# Mutating an antibody Fv against non-histone chromosomal protein 6

The starting design is an antibody Fv modelled against non-histone chromosomal protein 6 from leotiomyceta. All structures and binding outcomes here are computed, not measured.

Target sequence: MPKEAKAKKAPKGRTEKKKKDPNAPKRGLSAYMFFANEQRENVREENPGITFGQVGKVLGERWKALNDKQRTPYEAKAAQDKKRYEDEKASYNADAEEEESS

Starting design: VH: EVQLVQSGAEVKKPGESLKISCKGSGYSSTGGKTGWVRQMPGKGLEWMGFIYLDYSVTNYAPSFQGQVTISADKSISTAYLQWSSLKASDTAMYYCARKGRPGSRLAYGSWGQGTLVTVSS VL: DIQMTQSPSSLSASVGDRVTITCRASQSIFYSLAWYQQKPGKAPKLLIYAASRLQSGVPSRFSGSGSGTDFTLTISSLQPEDFATYYCQQSFLSPWTFGQGTKVEIK

Predicted complex (target, then binder):
Amino acid sequence: MPKEAKAKKAPKGRTEKKKKDPNAPKRGLSAYMFFANEQRENVREENPGITFGQVGKVLGERWKALNDKQRTPYEAKAAQDKKRYEDEKASYNADAEEEESS
Amino acid sequence: EVQLVQSGAEVKKPGESLKISCKGSGYSSTGGKTGWVRQMPGKGLEWMGFIYLDYSVTNYAPSFQGQVTISADKSISTAYLQWSSLKASDTAMYYCARKGRPGSRLAYGSWGQGTLVTVSS
Amino acid sequence: DIQMTQSPSSLSASVGDRVTITCRASQSIFYSLAWYQQKPGKAPKLLIYAASRLQSGVPSRFSGSGSGTDFTLTISSLQPEDFATYYCQQSFLSPWTFGQGTKVEIK
């Protein structure tokens, strides 16, 4: 129905369709997630037989042990990924608007 | 078996450019990092940086940031180390080395044979 | 950067000796430490990863121990082929720094 505003946009913003679209941009990773992805194999190699849940616990402990200087590179990666997400989201929305008007 | 084969020794003058290569074979896993390590004559090992061959993301040690360029050509499994203007202090042995993804080692388990770069007047 | 300091810088030893080399990190690197052996004119060779894991094909006389900031490489009975320079390297945080090296020489 979404013809209000009468920009006949593809359903976006508040629709469940965005939640299920496999082509929608993925939200940016947090600084912790960049760290955890980088460290996960270290933790597994250092602890043979470690369980999935224990890996997460160790990664969290290592993250908390970092000082501000050590976290900065991961914060920079997270900021860059947030910009990637915002740029992709803008392009995704613009493509949907372009299809609607053609 | 992972093998890394580096380009041959170089004798250059200060101010010249240079690009040396590290060609890999024997691995099919995506991911992994190819790093460059400098060893000046009679000195220890210095980590310079790495590149992910699959998507050309680089990470440099601070002392080498802006001093060299690390690049790759994924289609031929080759990493490169490049100088735009060599200095005599760049005289060293340069190694490439590879870190793998899960099921491989986080340490540098595979090393190239080294490329000797001599920069003199 | 995480600084890695090896001790000693060099040592002289005889075949059959027990040799111990230490590596100290400027901050905790947990277990993210590797040991390499390098002979003159050759590329480094990985011996130990994850502080204590023996790389495939490396003789069992080599062992690694430690965690946090203090690490040790031990050669239980030195052999003629073990005269080389040994390096530690941390792989916890980039840049992945090396220690300055320990040269093991024939006495």
């Amino acid at each position: 129905m979404p013809k209000e505003a009468k920009a006949k946009k593809a359903p976006k913003g508040r629709t469940e369709k965005k939640k299920k679209d496999p082509n929608a941009p993925k939200r940016g990773l947090s600084a912790y997630m960049f760290f955890a992805n980088e460290q996960r194999e270290n933790v597994r190699e250092e602890n043979p037989g470690i369980t999935f849940g224990q890996v997460g616990k160790v990664l969290g402990e290592r993250w908390k042990a970092l000082n501000d200087k050590q976290r900065t590179p991961y914060e920079a990666k997270a900021a860059q990924d947030k910009k990637r997400y915002e740029d992709e989201k803008a392009s995704y929305n613009a493509d949907a608007e372009e299809e609607e008007s053609s | 078996e992972v093998q890394l084969v580096q380009s041959g020794a170089e004798v250059k003058k200060p101010g010249e450019s240079l690009k040396i290569s590290c060609k890999g074979s024997g691995y099919s896993s995506t991911g992994g990092k190819t790093g460059w390590v400098r060893q000046m004559p009679g000195k220890g090992l210095e980590w310079m940086g790495f590149i992910y061959l699959d998507y050309s993301v680089t990470n440099y040690a601070p002392s080498f940031q802006g001093q060299v360029t690390i690049s790759a050509d994924k289609s031929i499994s080759t990493a490169y180390l490049q100088w735009s203007s060599l200095k005599a202090s760049d005289t060293a042995m340069y190694y490439c080395a590879r870190k793998g993804r899960p099921g491989s080692r986080l340490a540098y388990g595979s090393w190239g044979q080294g490329t000797l770069v001599t920069v003199s007047s | 950067d995480i600084q890695m300091t090896q001790s000693p810088s060099s040592l002289s030893a005889s075949v059959g000796d027990r040799v111990t080399i230490t590596c100290r990190a400027s901050q905790s690197i947990f277990y993210s430490l590797a040991w390499y052996q390098q002979k003159p004119g050759k590329a480094p060779k990985l011996l130990i990863y994850a502080a204590s894991r023996l790389q495939s094909g490396v003789p069992s006389r080599f062992s690694g121990s430690g965690s946090g900031t203090d690490f040790t490489l031990t050669i239980s009975s030195l052999q003629p082929e073990d005269f080389a320079t040994y390096y530690c390297q941390q792989s916890f945080l980039s840049p992945w720094t090396f220690g300055q090296g320990t040269k093991v020489e024939i006495k």

Residues are numbered sequentially along each chain, not by an antibody scheme. Binder residues are labelled heavy or light; all others are the target's.

The light chain makes most of the initial contacts. Its CDR-L3 lies against Phe35, Gln39, Asn42, Leu66, Gln70 and Tyr74, while CDR-L1 reaches Glu46, Arg62 and Gln70, and CDR-L2 meets Pro48. Heavy Leu106 rests on a helix rich in glutamates. Each mutant is compared with the template, meaning the best design so far.

## 1. Light F92D

Light Phe92, in CDR-L3, packs against Phe35, Gln39 and Leu66, and its backbone hydrogen-bonds to Gln39. The aspartate mutant is predicted to bind worse. It has no reliable pose, plausibly because a small, charged side chain cannot replace a ring on this partly hydrophobic patch.

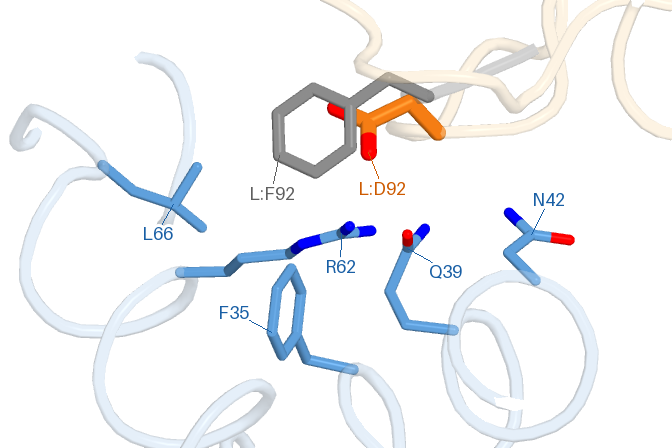
Light F92D near Phe35, Gln39 and Leu66, with the old side chain gray, the new one orange and target residues blue. In every panel, a dashed line is a polar contact in that particular model; some don't hold up in repeat predictions, and the text doesn't count them.

## 2. Light F92H

Histidine now replaces the same phenyl ring beside Phe35 and Leu66. Again the prediction is worse binding. The model settles on no convincing arrangement, suggesting that a smaller, more polar ring is a poor substitute.

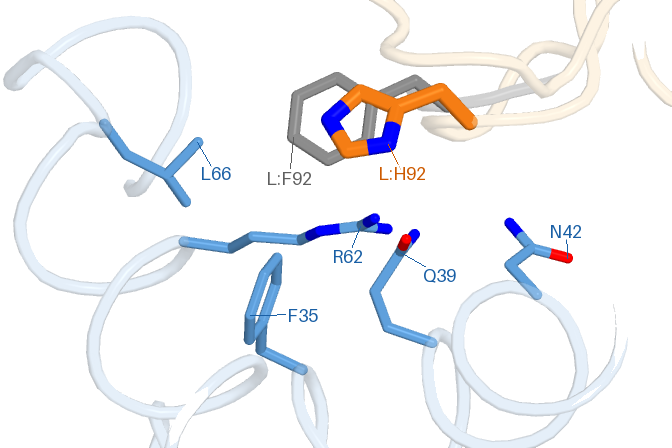
Light F92H with Phe35, Gln39 and Leu66.

## 3. Light S32M

Light Ser32, in CDR-L1, hydrogen-bonds to Glu46 through both side chain and backbone. With methionine here, the Fv is predicted to bind worse. Its placement becomes uncertain; losing the hydroxyl and adding bulk could both contribute.

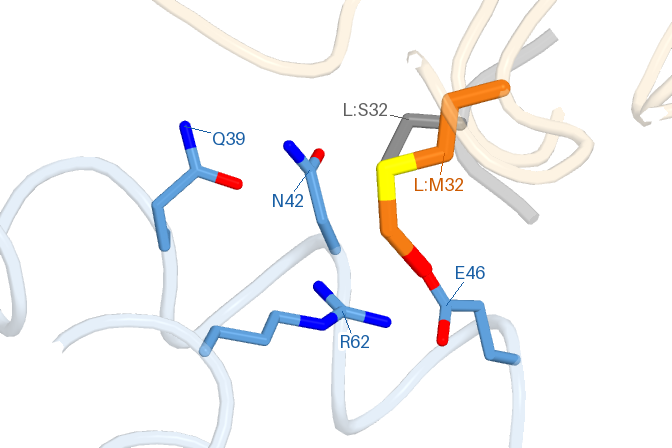
Light S32M with Gln39, Asn42, Glu46 and Arg62.

## 4. Light Y49H

Light Tyr49 is a framework residue with no consistent target contact. Changing it to histidine leaves predicted binding about the same. The pose shifts and the histidine only grazes Glu45, probably too lightly to matter.

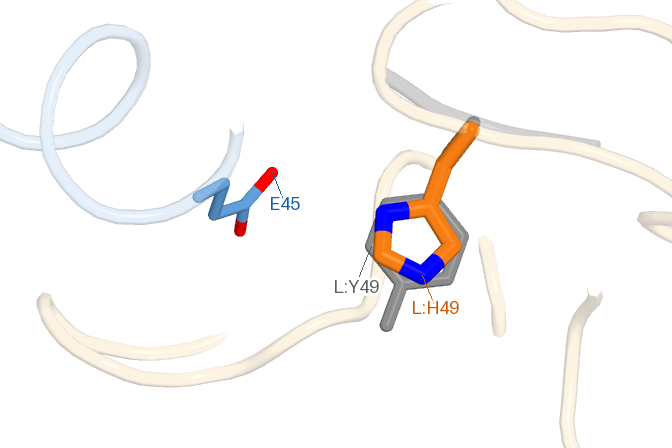
Light Y49H beside Glu45.

## 5. Light Y49N

The same tyrosine, without a steady partner, becomes asparagine. This mutant is predicted to bind about as well as the template. The amide hydrogen-bonds to Glu45 in a shifted pose, so a new hydrogen bond need not bring a net gain.

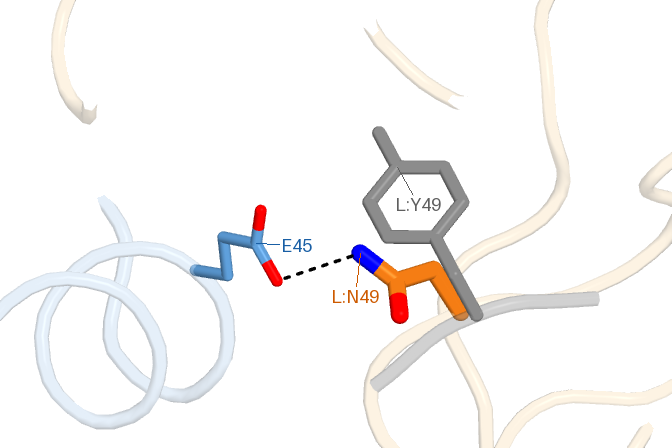
Light Y49N beside Glu45.

## 6. Light F92R

Arginine takes the place of light Phe92 against Phe35, Gln39 and Leu66. Worse binding is predicted, and no dependable pose emerges. Since both charges fare poorly here, the loss of hydrophobic packing is a likely cause.

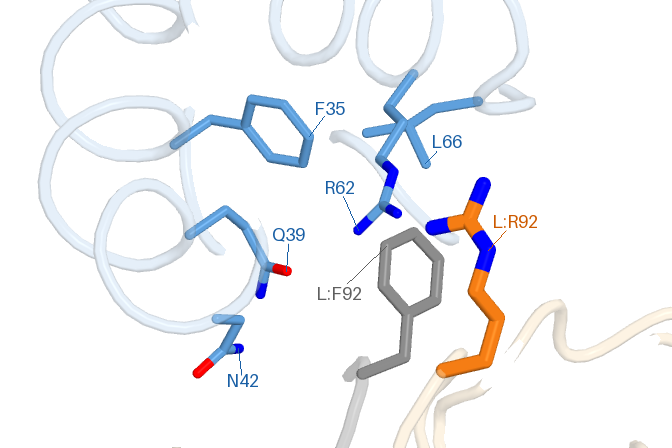
Light F92R with Phe35, Gln39, Arg62 and Leu66.

## 7. Heavy L106Y and light S32H

Heavy Leu106, in CDR-H3, packs on Asn42 and Glu45, while light Ser32 bonds to Glu46. The double mutant is predicted to bind worse. It cannot be placed with confidence. Either new ring might crowd the helix, but their effects cannot be separated.

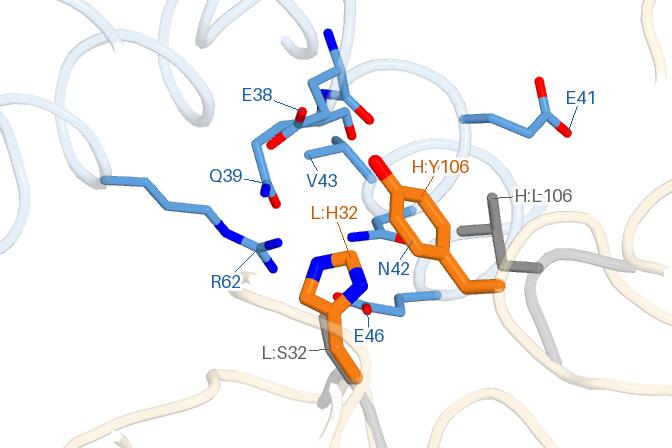
Heavy L106Y and light S32H, laid onto the template's pose, near Glu41, Asn42 and Glu46.

## 8. Heavy P102K and light R53N

Heavy Pro102, in CDR-H3, has no lasting target contact, and light Arg53, in CDR-L2, lies against Pro48. Together the mutations leave predicted binding essentially unchanged. The pose moves, light Asn53 brushes Glu45, and heavy Lys102 finds no regular partner. The Pro48 contact seems dispensable in this mutant.

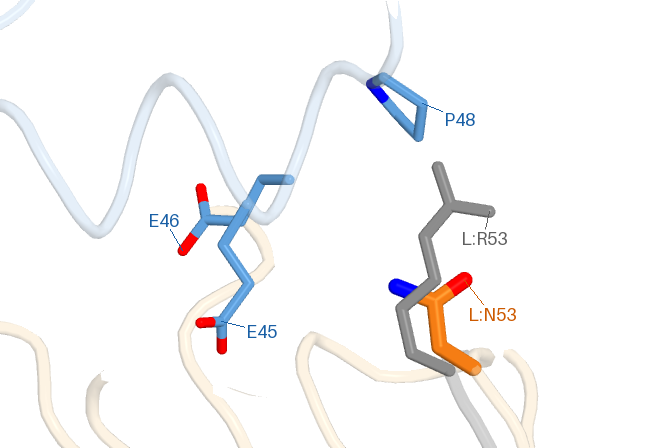
Light R53N with Glu45, Glu46 and Pro48.

## 9. Heavy L106N

Asparagine replaces the leucine that rests on Asn42 and Glu45. The mutant is predicted to bind better and becomes the template. Heavy Asn106 keeps that packing and adds hydrogen bonds to Glu45 and the backbone of Glu41. Next door, heavy Arg105 gains a salt bridge with Glu41. An amide of roughly leucine's size appears to suit this polar surface.

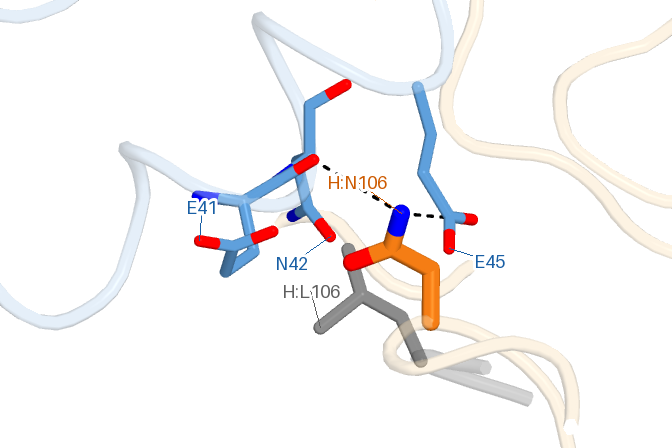
Heavy L106N with Glu41, Asn42 and Glu45.

## 10. Light Y31K

Light Tyr31, in CDR-L1, leans on Glu46. Lysine is predicted to bind better, so it joins heavy Asn106 in the template. It still packs against Glu46 and adds a backbone hydrogen bond to it. Positive charge near the acidic helix may help too, although no salt bridge appears.

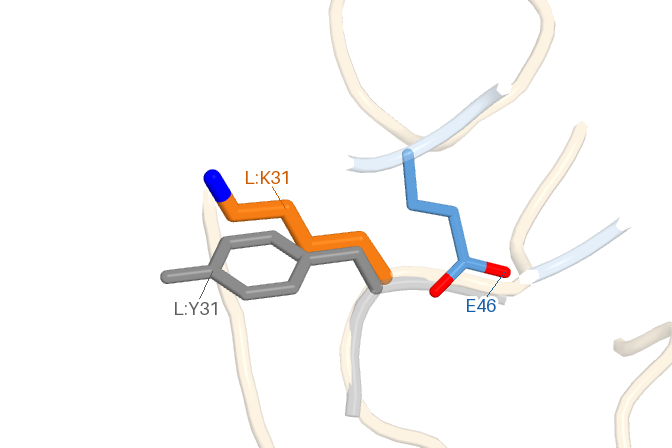
Light Y31K beside Glu46.

## 11. Heavy R101P

Heavy Arg101 sits in CDR-H3 without a steady hold on the target. Proline makes no appreciable difference to predicted binding, and the template keeps arginine. The new residue has no consistent contact either, which fits a position outside the interface.

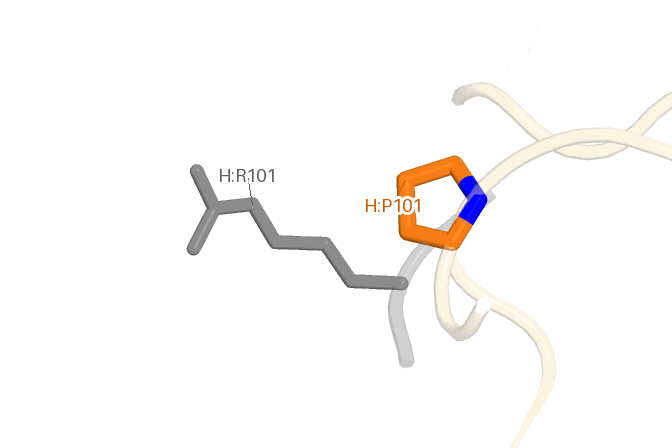
Heavy R101P, with no target residue close enough to draw.

## 12. Light F92Y

In the current template, light Phe92 packs on Gln39 and Leu66, with its backbone bonded to Gln39. Tyrosine is predicted to bind worse. It keeps the Gln39 contacts but loses Leu66. New packing elsewhere, of heavy Val57 and heavy Asn59 on Lys77 and light Trp96 on Glu38, does not compensate. As with the other replacements, added polarity seems unwelcome here.

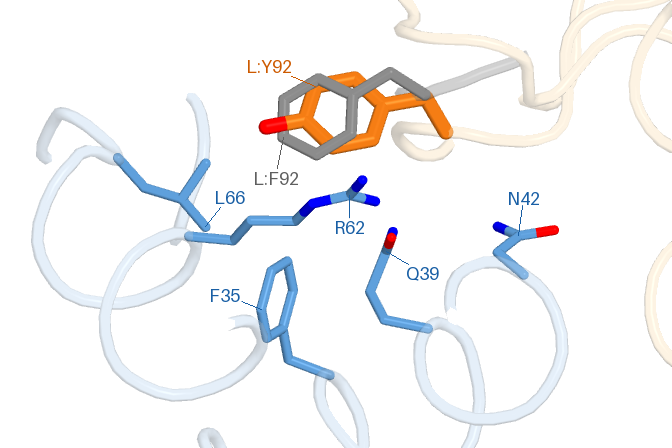
Light F92Y with Phe35, Gln39 and Leu66.

## 13. Heavy N106Y

Heavy Asn106 packs on and hydrogen-bonds to Asn42 and Glu45, and also bonds to the backbone of Glu41 and Asn42. The prediction for tyrosine is worse binding. It packs on Glu41 and Asn42 and bonds to the Glu38 backbone, but gives up Glu45, while light Leu93 loses contact with Leu66. The ring is probably too long to reproduce the amide's close bonding.

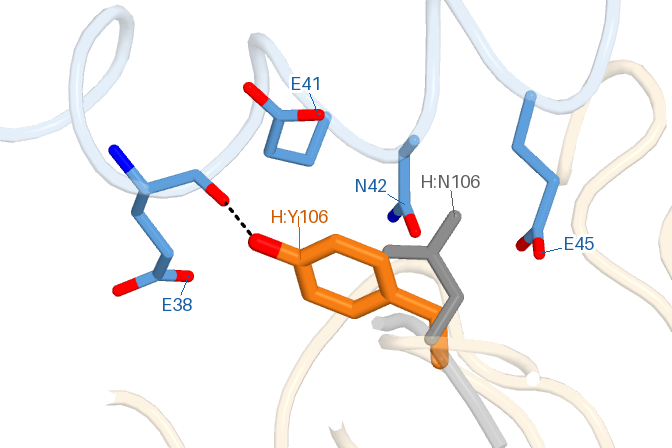
Heavy N106Y with Glu38, Glu41, Asn42 and Glu45.

## 14. Heavy R105H

Heavy Arg105 lies against Glu41 in a salt bridge, and its backbone hydrogen-bonds to Glu45. The histidine mutant is predicted to bind worse. It only skims both glutamates, and heavy Asn106 loses its hold on Glu45. Shorter and mostly uncharged, histidine likely cannot anchor the loop as arginine does.

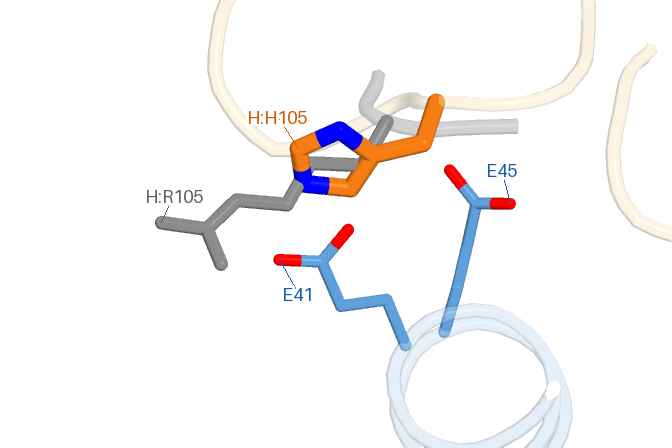
Heavy R105H with Glu41 and Glu45.

## 15. Heavy R101P and light S94K

Neither heavy Arg101 nor light Ser94, in CDR-L3, has a persistent target contact. The pair of mutations is predicted to bind better, and both enter the template.

Light Lys94 forms a salt bridge with Glu38, while heavy Pro101 stays out of steady contact. Heavy Asn106 gains packing on Glu46, although backbone hydrogen bonds are lost from light Lys31 and light Ser32 to Glu46, and from light Ser91 to Asn42. Because heavy R101P alone was neutral on the same template, the lysine is the likely source of the gain, though it is not tested by itself.

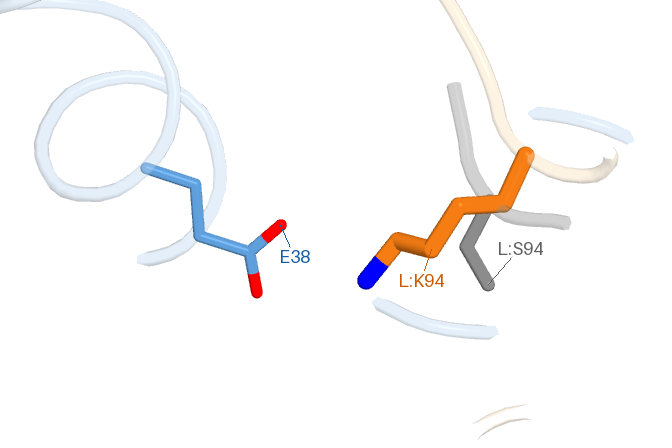
Light S94K beside Glu38.

## 16. Light R53K

Light Arg53 now makes only glancing contact with Glu45 and Pro48. With lysine, the Fv is predicted to bind far worse. The new side chain still brushes Glu45 and keeps the charge. These contacts do not explain so large a drop, especially as asparagine was tolerated here in an earlier double mutant.

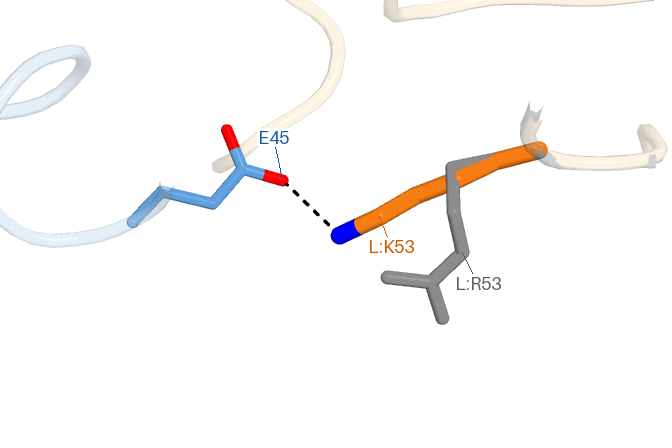
Light R53K beside Glu45, with the template laid onto the mutant's pose.

## The final design

The best design is mutant 15, carrying heavy R101P and L106N with light Y31K and S94K. It is predicted to bind far better than the start, with moderate confidence in the modelled interface.

Final sequence: VH: EVQLVQSGAEVKKPGESLKISCKGSGYSSTGGKTGWVRQMPGKGLEWMGFIYLDYSVTNYAPSFQGQVTISADKSISTAYLQWSSLKASDTAMYYCARKGPPGSRNAYGSWGQGTLVTVSS VL: DIQMTQSPSSLSASVGDRVTITCRASQSIFKSLAWYQQKPGKAPKLLIYAASRLQSGVPSRFSGSGSGTDFTLTISSLQPEDFATYYCQQSFLKPWTFGQGTKVEIK

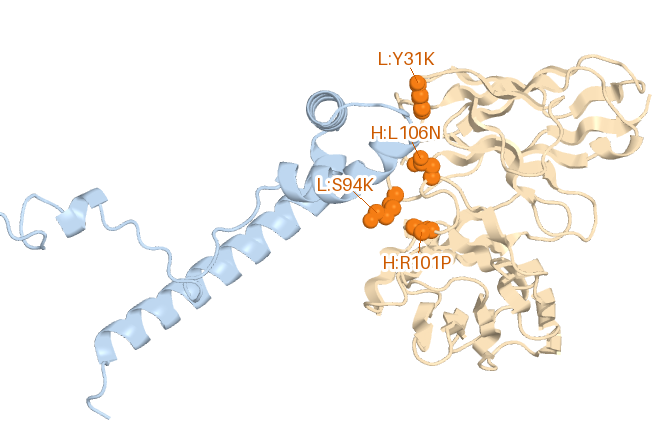
The final complex, with the target pale blue, the binder pale orange and side chains that differ from the start as orange spheres.

## What this target wants from a binder

Along the acidic helix, the predictions favor positive charges and compact hydrogen-bonding groups. Light Lys94 pairs with Glu38, heavy Arg105 lies against Glu41, and light Lys31 and light Ser32 meet Glu46. Heavy position 106 does best with asparagine, which packs on Asn42 and bonds to Glu45 and Glu46, with heavy Ser104 also bonding to Glu45.

On the neighbouring patch, they favor hydrophobic side chains. Light Phe92 covers Phe35, Gln39, Arg62 and Leu66 and outperforms every replacement tried. Light Phe30, on Arg62 and Ala65, and light Leu93, on Leu66 and Gln70, extend this surface, though neither is varied.

The predictions argue against polar or charged residues at light 92, bulk at light 32 or heavy 106, histidine at heavy 105 and, for reasons unclear, lysine at light 53. The changes tried alone at light 49 and heavy 101 offer little either way.